A tryptophan on a short helix, with tyrosines and phenylalanines nearby, marks the binding site on this target, a peptidylprolyl isomerase from Guillardia theta (the sequence may be a single domain of it). A 71-residue minibinder was mutated against it, each new design being built on the current lead and compared with it. All structures and changes in binding described here were computed, and none was measured at the bench.

Target sequence: MVVEDMKVGEGKTAESQDTVTMKYVGRLEDGTQFDASSRFKFTIDAGEVIKGWDRGVKGMKKGGKRKLTIPPKLGYGKRGSPPEIPPNSTLIFEVELLSIS

Starting binder sequence: MKISDEELRQAARRFAILGPFDDADPEAMFLYFRALRDGEEPEPREVRPESLERFRRMLIKNGLLDPDELQ

In the starting model, Ile17 and Leu18, near the end of the binder's first helix, lay among the target's aromatic residues, with Leu18 against that tryptophan, Trp53. The following binder loop passed the target's Tyr76 and Arg79, and the binder's third helix lay along target residues Phe40 to Thr43. All mutations are in the binder.

## Design 1: positions 18 and 22

L18E with D22L was predicted to weaken binding, and the starting design remained the current lead. Leu18 had packed against the target's Tyr24, Phe40, Trp53 and Phe93, while the backbone of Asp22 had hydrogen-bonded to target Arg79. The mutant could not be placed reliably. Burying a carboxylate among aromatic rings is the likelier cause, although the mutations were not separated.

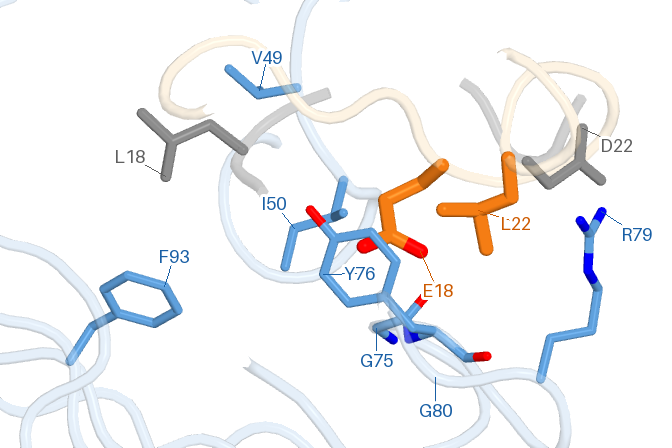
L18E and D22L laid onto the earlier design's pose near target Ile50, Tyr76, Arg79 and Phe93, with old side chains gray, new ones orange and target residues blue. Each close-up shows one of several predicted models, with close polar atoms joined by dashes; only those that persist from model to model count as bonds in the text.

## Design 2: positions 14 and 62

With R14N and N62Q, predicted binding was essentially unchanged, and the pair was not kept. Arg14, on the first helix, had formed a salt bridge with target Asp35 and contacted Ala36 and Ser37. Asn14 instead hydrogen-bonded to the target's Tyr24 and Asp35 and rested against Phe40. On the third helix, Gln62 kept the contacts Asn62 had made with target Lys41 and also reached Phe40. The backbone of Leu18 lost its hydrogen bond to target Tyr76, so gains and losses may have cancelled.

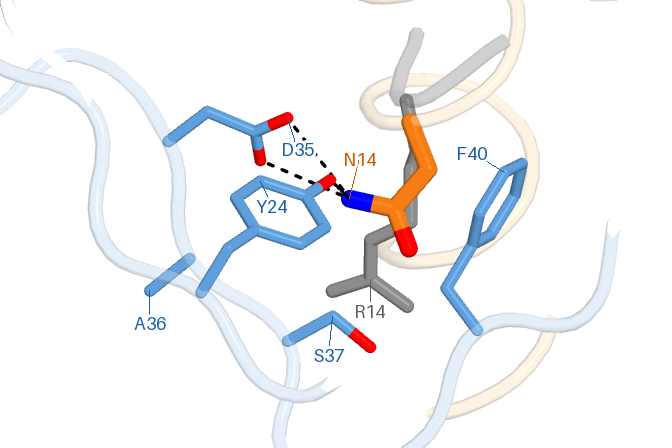
R14N beside target Tyr24, Asp35, Ala36, Ser37 and Phe40.

## Design 3: position 22

D22H alone performed on a par with the current lead in silico and was set aside. This loop position traded a backbone hydrogen bond to target Arg79 for packing against it, and binder Ala16 lost its backbone hydrogen bond to target Tyr76. A histidine ring can lie against an arginine side chain, but here that brought no evident net gain.

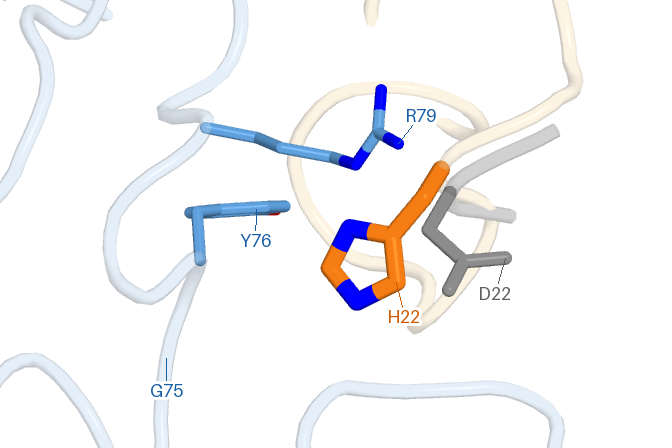
D22H with target Gly75, Tyr76 and Arg79.

## Design 4: positions 22 and 62

Combining D22H and N62Q left predicted binding about level, so the lead stayed as it was. His22 again lay against target Arg79. Gln62, one methylene longer than asparagine, again added target Phe40 to its contacts with Lys41. Both side chains were accommodated, but their extra packing seemed to count for little.

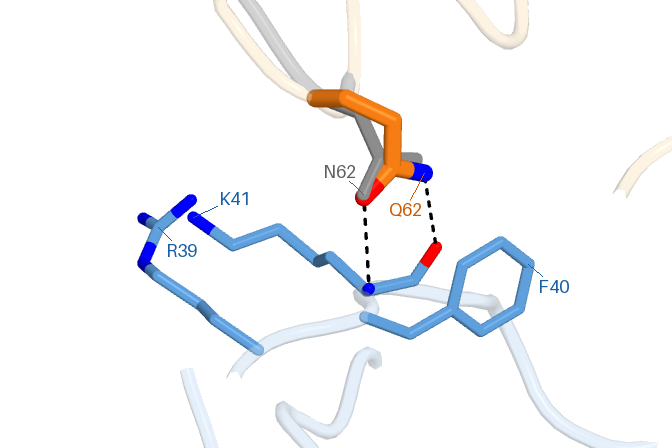
N62Q next to target Arg39, Phe40 and Lys41.

## Design 5: positions 19, 20, 22 and 62

G19S, P20G, D22H and N62Q together outperformed the starting design in silico, and all were carried into the new current lead. His22 and Gln62 behaved as before. At the end of the first helix, Gly19 had made a backbone hydrogen bond to target Tyr76, and Pro20 had packed against target Gly47, Glu48 and Val49. Ser19 and Gly20 only grazed the target, and Ala16 lost its bond to Tyr76.

These losses do not explain the gain. Since D22H with N62Q had been neutral, the comparison points to G19S, P20G or both, possibly helped by the other mutations. Replacing a rigid proline with glycine may have let the turn settle more comfortably.

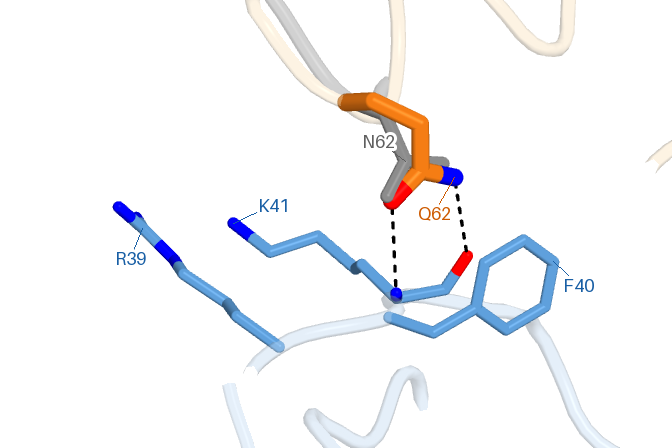
N62Q in this design, with target Arg39, Phe40 and Lys41.

## Design 6: positions 10 and 14

Q10E plus R14N was predicted to strengthen binding, and this design became the current lead. Gln10 had made no consistent contact, and Glu10 only brushed target Ala36 and Ser37. Asn14 kept the hydrogen bonds that Arg14 made in the preceding lead, to target Tyr24 and the Ala36 backbone, along with its packing on Phe40. Its link to target Asp35 became a hydrogen bond instead of a salt bridge.

Binder Arg13 meanwhile switched its salt bridge from target Glu84 to Asp35, and Ala16 regained a backbone hydrogen bond to target Tyr76 as Leu18 lost one. The smaller asparagine may have left room for this rearrangement, but neither mutation can be credited alone.

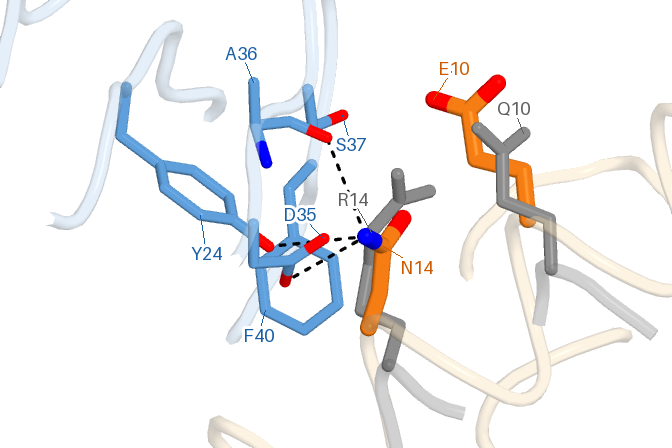
R14N and Q10E with target Tyr24, Asp35, Ala36, Ser37 and Phe40.

## Design 7: position 13

Predicted binding held roughly steady with R13T, which was not adopted. Arg13 had packed against target Asp35 and paired with its charge, whereas the short, neutral threonine hardly reached Phe34 or Asp35. The salt bridge therefore appeared dispensable, which weakens it as an explanation for the previous gain.

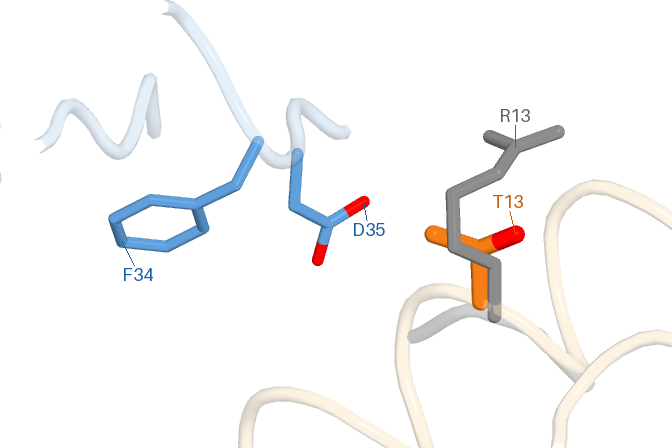
R13T near target Phe34 and Asp35.

## Design 8: positions 16 and 58

The design carrying A16F and M58Y underperformed in silico and was dropped. Ala16 had hydrogen-bonded to target Tyr76 through its backbone, but Phe16 merely skimmed Tyr76, Ser81, Pro82 and Glu84. Tyr58 packed on target Phe40, as Met58 had. Hydrogen bonds also disappeared between binder Gly20 and target Tyr76, binder His22 and target Gly80, and binder Arg54 and target Gly47. One or both bulky rings may have nudged the binder out of position.

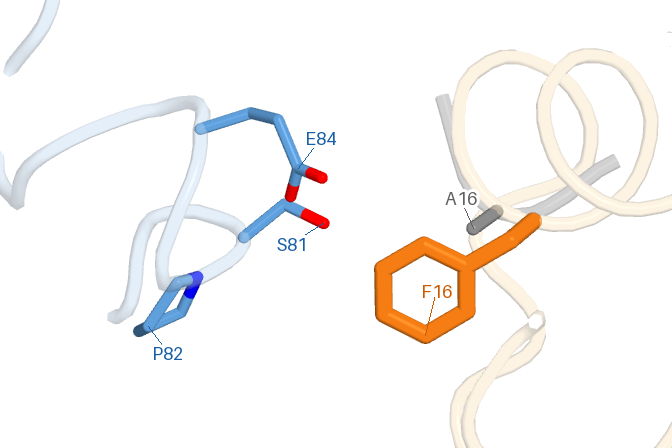
A16F beside target Ser81, Pro82 and Glu84.

## Design 9: position 18

L18I reduced predicted binding, so leucine was retained. Isoleucine kept the packing against the target's Tyr24, Phe40, Trp53 and Phe93 and the backbone hydrogen bond with Ile50, and even added contact with Val49. The contacts alone thus do not account for the loss. Isoleucine is equally hydrophobic but branches closer to the backbone, which may suit the pocket or the helix less well.

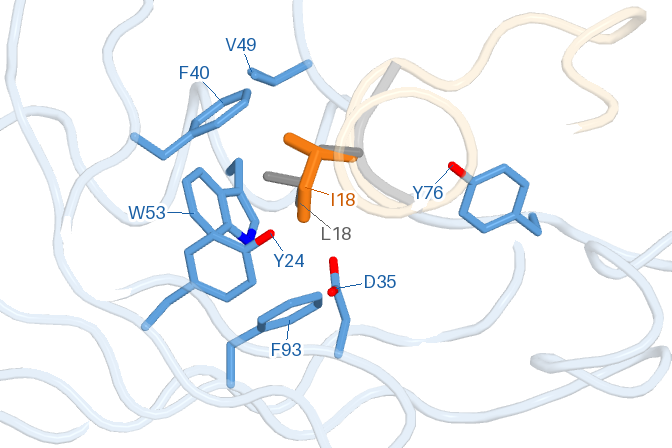
L18I among target Tyr24, Phe40, Val49, Trp53, Tyr76 and Phe93.

## Design 10: position 18

L18G was predicted to weaken binding sharply and was rejected. With the side chain that had filled the space between target Tyr24, Phe40, Trp53 and Phe93 removed, no dependable binding pose emerged. Glycine could in principle still make the backbone hydrogen bond to target Ile50, so the loss probably reflects an empty pocket, perhaps with a looser helix as well.

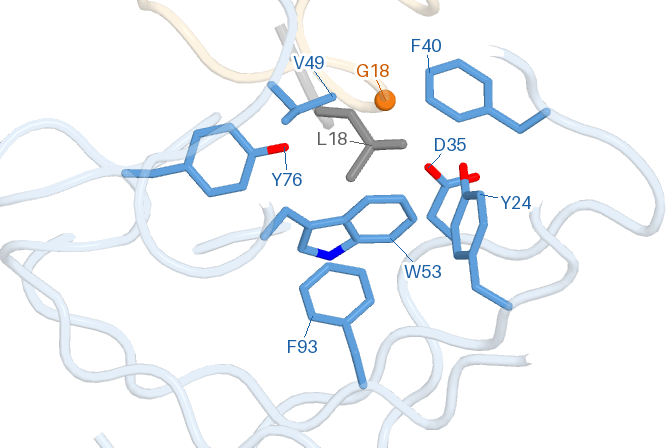
L18G with target Tyr24, Phe40, Val49, Trp53, Tyr76 and Phe93.

## Design 11: position 17

I17E underperformed the current lead by a wide margin in silico and was discarded. Ile17 had nestled against the target's Phe34, Asp35, Glu84, Ile85 and Phe93, with its backbone hydrogen-bonded to Tyr76. The mutant's placement was too uncertain to interpret. Glutamate probably suited this spot doubly badly, losing hydrophobic packing and bringing negative charge close to the target's Asp35 and Glu84.

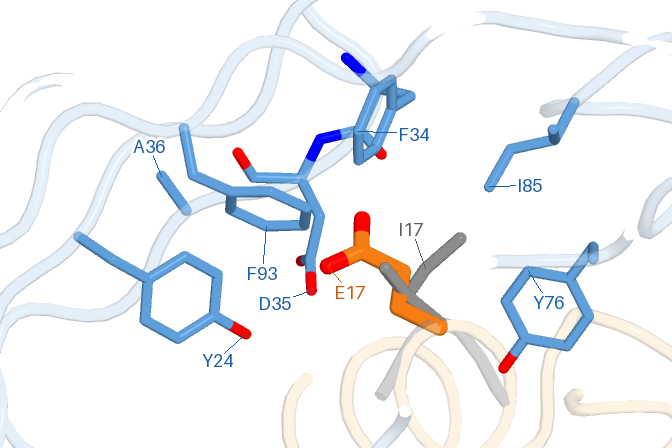
I17E laid onto the earlier design's pose, near target Phe34, Asp35, Tyr76, Ile85 and Phe93.

## Design 12: positions 19 and 21

After S19G and F21P, predicted binding was reduced, and neither was kept. Both positions touched the target only lightly, before and after. The visible change was at binder His22, which lost its packing against target Tyr76 and Arg79 and its hydrogen bond to the Gly80 backbone. Glycine and proline both alter backbone preferences, so either could have reshaped the loop that presents the histidine.

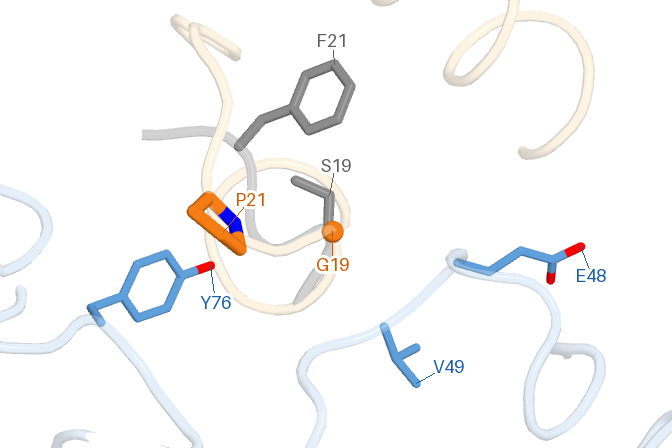
S19G and F21P with target Glu48, Val49 and Tyr76.

## Design 13: position 65

L65A improved predicted binding and gave a new current lead. This position, in the loop after the third helix, made no lasting contact with the target as either leucine or alanine. The contacts offer no explanation, and any effect was presumably indirect.

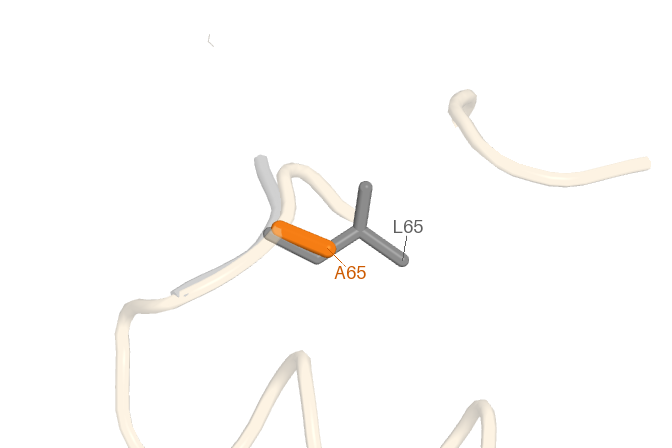
L65A, with no target residue close enough to be drawn.

## Design 14: position 21

F21W was predicted to weaken binding, and phenylalanine stayed. Phe21 had lightly touched target Tyr76 and Ser81, and the larger tryptophan only grazed Tyr76. Binder His22 lost its hydrogen bond to target Gly80, and the backbone of binder Gln62 lost one to target Arg39. As in the design containing F21P, changing this residue coincided with a disturbed His22, suggesting that Phe21 helps to shape the loop.

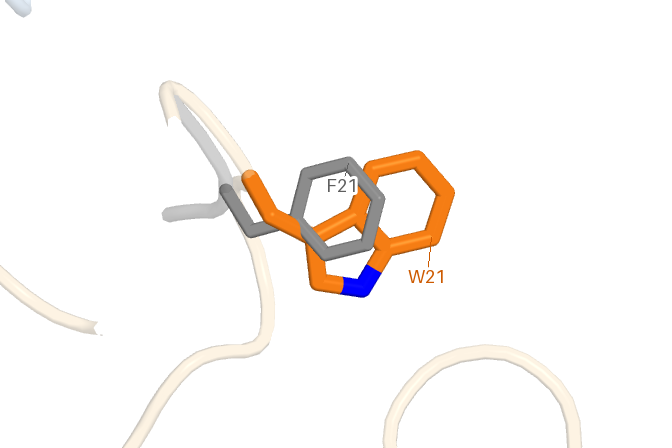
F21W, with no target residue near enough to be shown.

## Design 15: positions 14 and 18

N14R with L18A greatly reduced predicted binding and was not carried forward. Asn14 had hydrogen-bonded to target Tyr24, Asp35 and Ala36, and Leu18 had occupied the aromatic pocket, but the mutant found no convincing pose. Earlier leads had accommodated Arg14, so the likelier cause is an alanine too small for the pocket, in line with L18G.

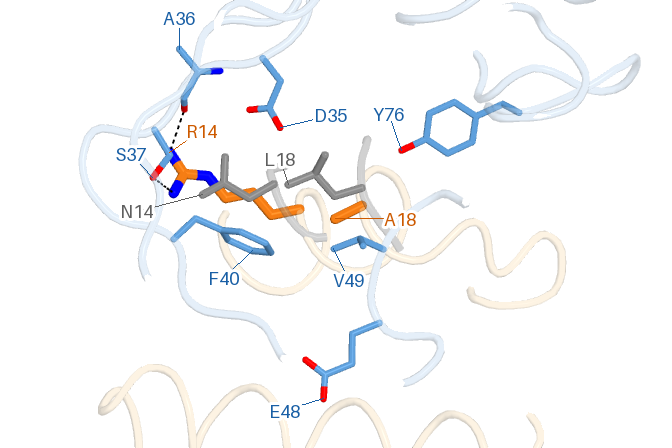
L18A and N14R near target Asp35, Ala36, Phe40, Val49 and Tyr76.

## Design 16: position 51

The S51L design outperformed the current lead in silico and replaced it. Neither serine nor leucine at this third-helix position was in regular contact with the target. Leucine favors helices more than serine does and might have steadied the one carrying binder Arg54, Met58, Lys61 and Gln62, but the contacts give no evidence for this.

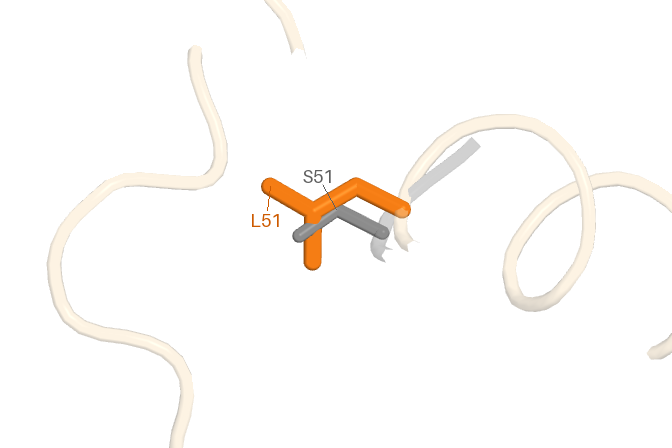
S51L, with no target residue within drawing distance.

## Design 17: positions 10, 17, 18 and 26

E10K, I17F, L18G and P26D were together predicted to weaken binding severely, and all were discarded. Glu10 and the second helix's Pro26 had been at the fringe of the interface, whereas Ile17 and Leu18 had supplied its hydrophobic center. No trustworthy pose was obtained. L18G had caused a large drop by itself, so little can be learned about the other mutations.

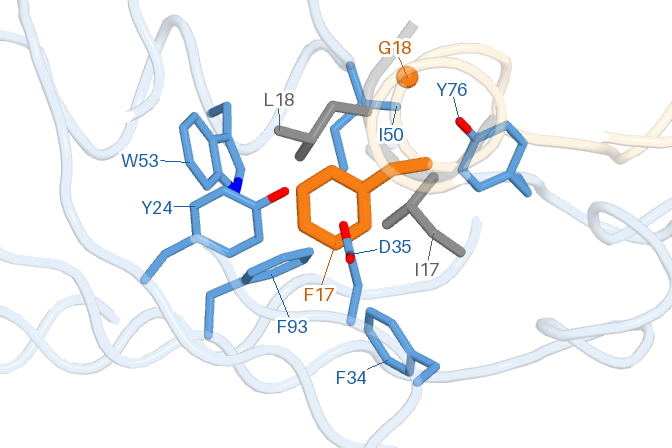
I17F and L18G laid onto the earlier design's pose, among target Tyr24, Phe34, Trp53, Tyr76 and Phe93.

## Design 18: positions 17, 19, 58 and 62

With I17V, S19R, M58L and Q62E, predicted binding fell steeply, and the lead was unchanged. Ile17 had packed beside target Phe34 and Ile85, Ser19 had skirted target Gly47 to Ile50, and Met58 and Gln62 had rested on target Phe40. The mutant could not be positioned with confidence. Valine may have underfilled its site, or arginine may have crowded the turn, but no mutation was isolated.

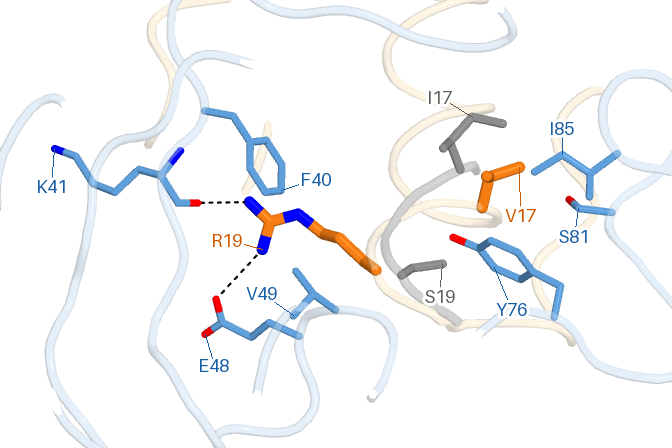
I17V and S19R with target Phe40, Glu48, Val49, Tyr76 and Ile85.

## The resulting binder

Design 16 was the best overall. It carried Q10E, R14N, G19S, P20G, D22H, S51L, N62Q and L65A, far outperformed the starting design in silico, and had a confidently predicted interface.

Final binder sequence: MKISDEELREAARNFAILSGFHDADPEAMFLYFRALRDGEEPEPREVRPELLERFRRMLIKQGLADPDELQ

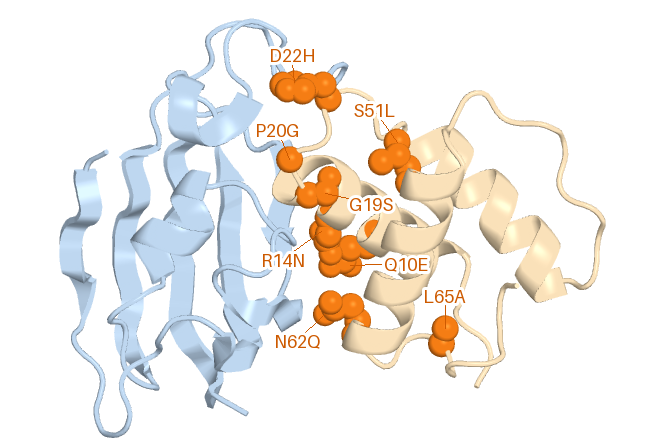
The whole final complex, with the target pale blue, the binder pale orange and side chains that differ from the start shown as orange spheres.

## What the predictions favor

Above all, the predictions favored adjacent aliphatic side chains at the end of the binder's first helix. Leu18 filled the pocket formed by target Tyr24, Phe40, Trp53 and Phe93, and even isoleucine did less well there. Ile17 packed beside target Phe34, Ile85 and Phe93. The binder backbone secured this segment through hydrogen bonds to target Ile50 and Tyr76.

Around that center, the preferred design used a small amide, Asn14, against target Tyr24 and Asp35, and a Ser19–Gly20–Phe21 turn that presented His22 to target Tyr76, Arg79 and Gly80. On the third helix, Met58 and Gln62 covered target Phe40, Lys61 paired with target Glu48, and Arg54 bonded to the target's Gly47 backbone. The individual value of most of these surrounding residues remained untested, and the charge at binder position 13 appeared optional. Away from the interface, Leu51 and Ala65 each improved predicted binding for reasons that stayed unclear.

The predictions argued against acidic residues at binder positions 17 and 18, a smaller side chain at 18, and tryptophan at 21. They also disfavored Gly19 combined with Pro21, and aromatic rings introduced together at 16 and 58.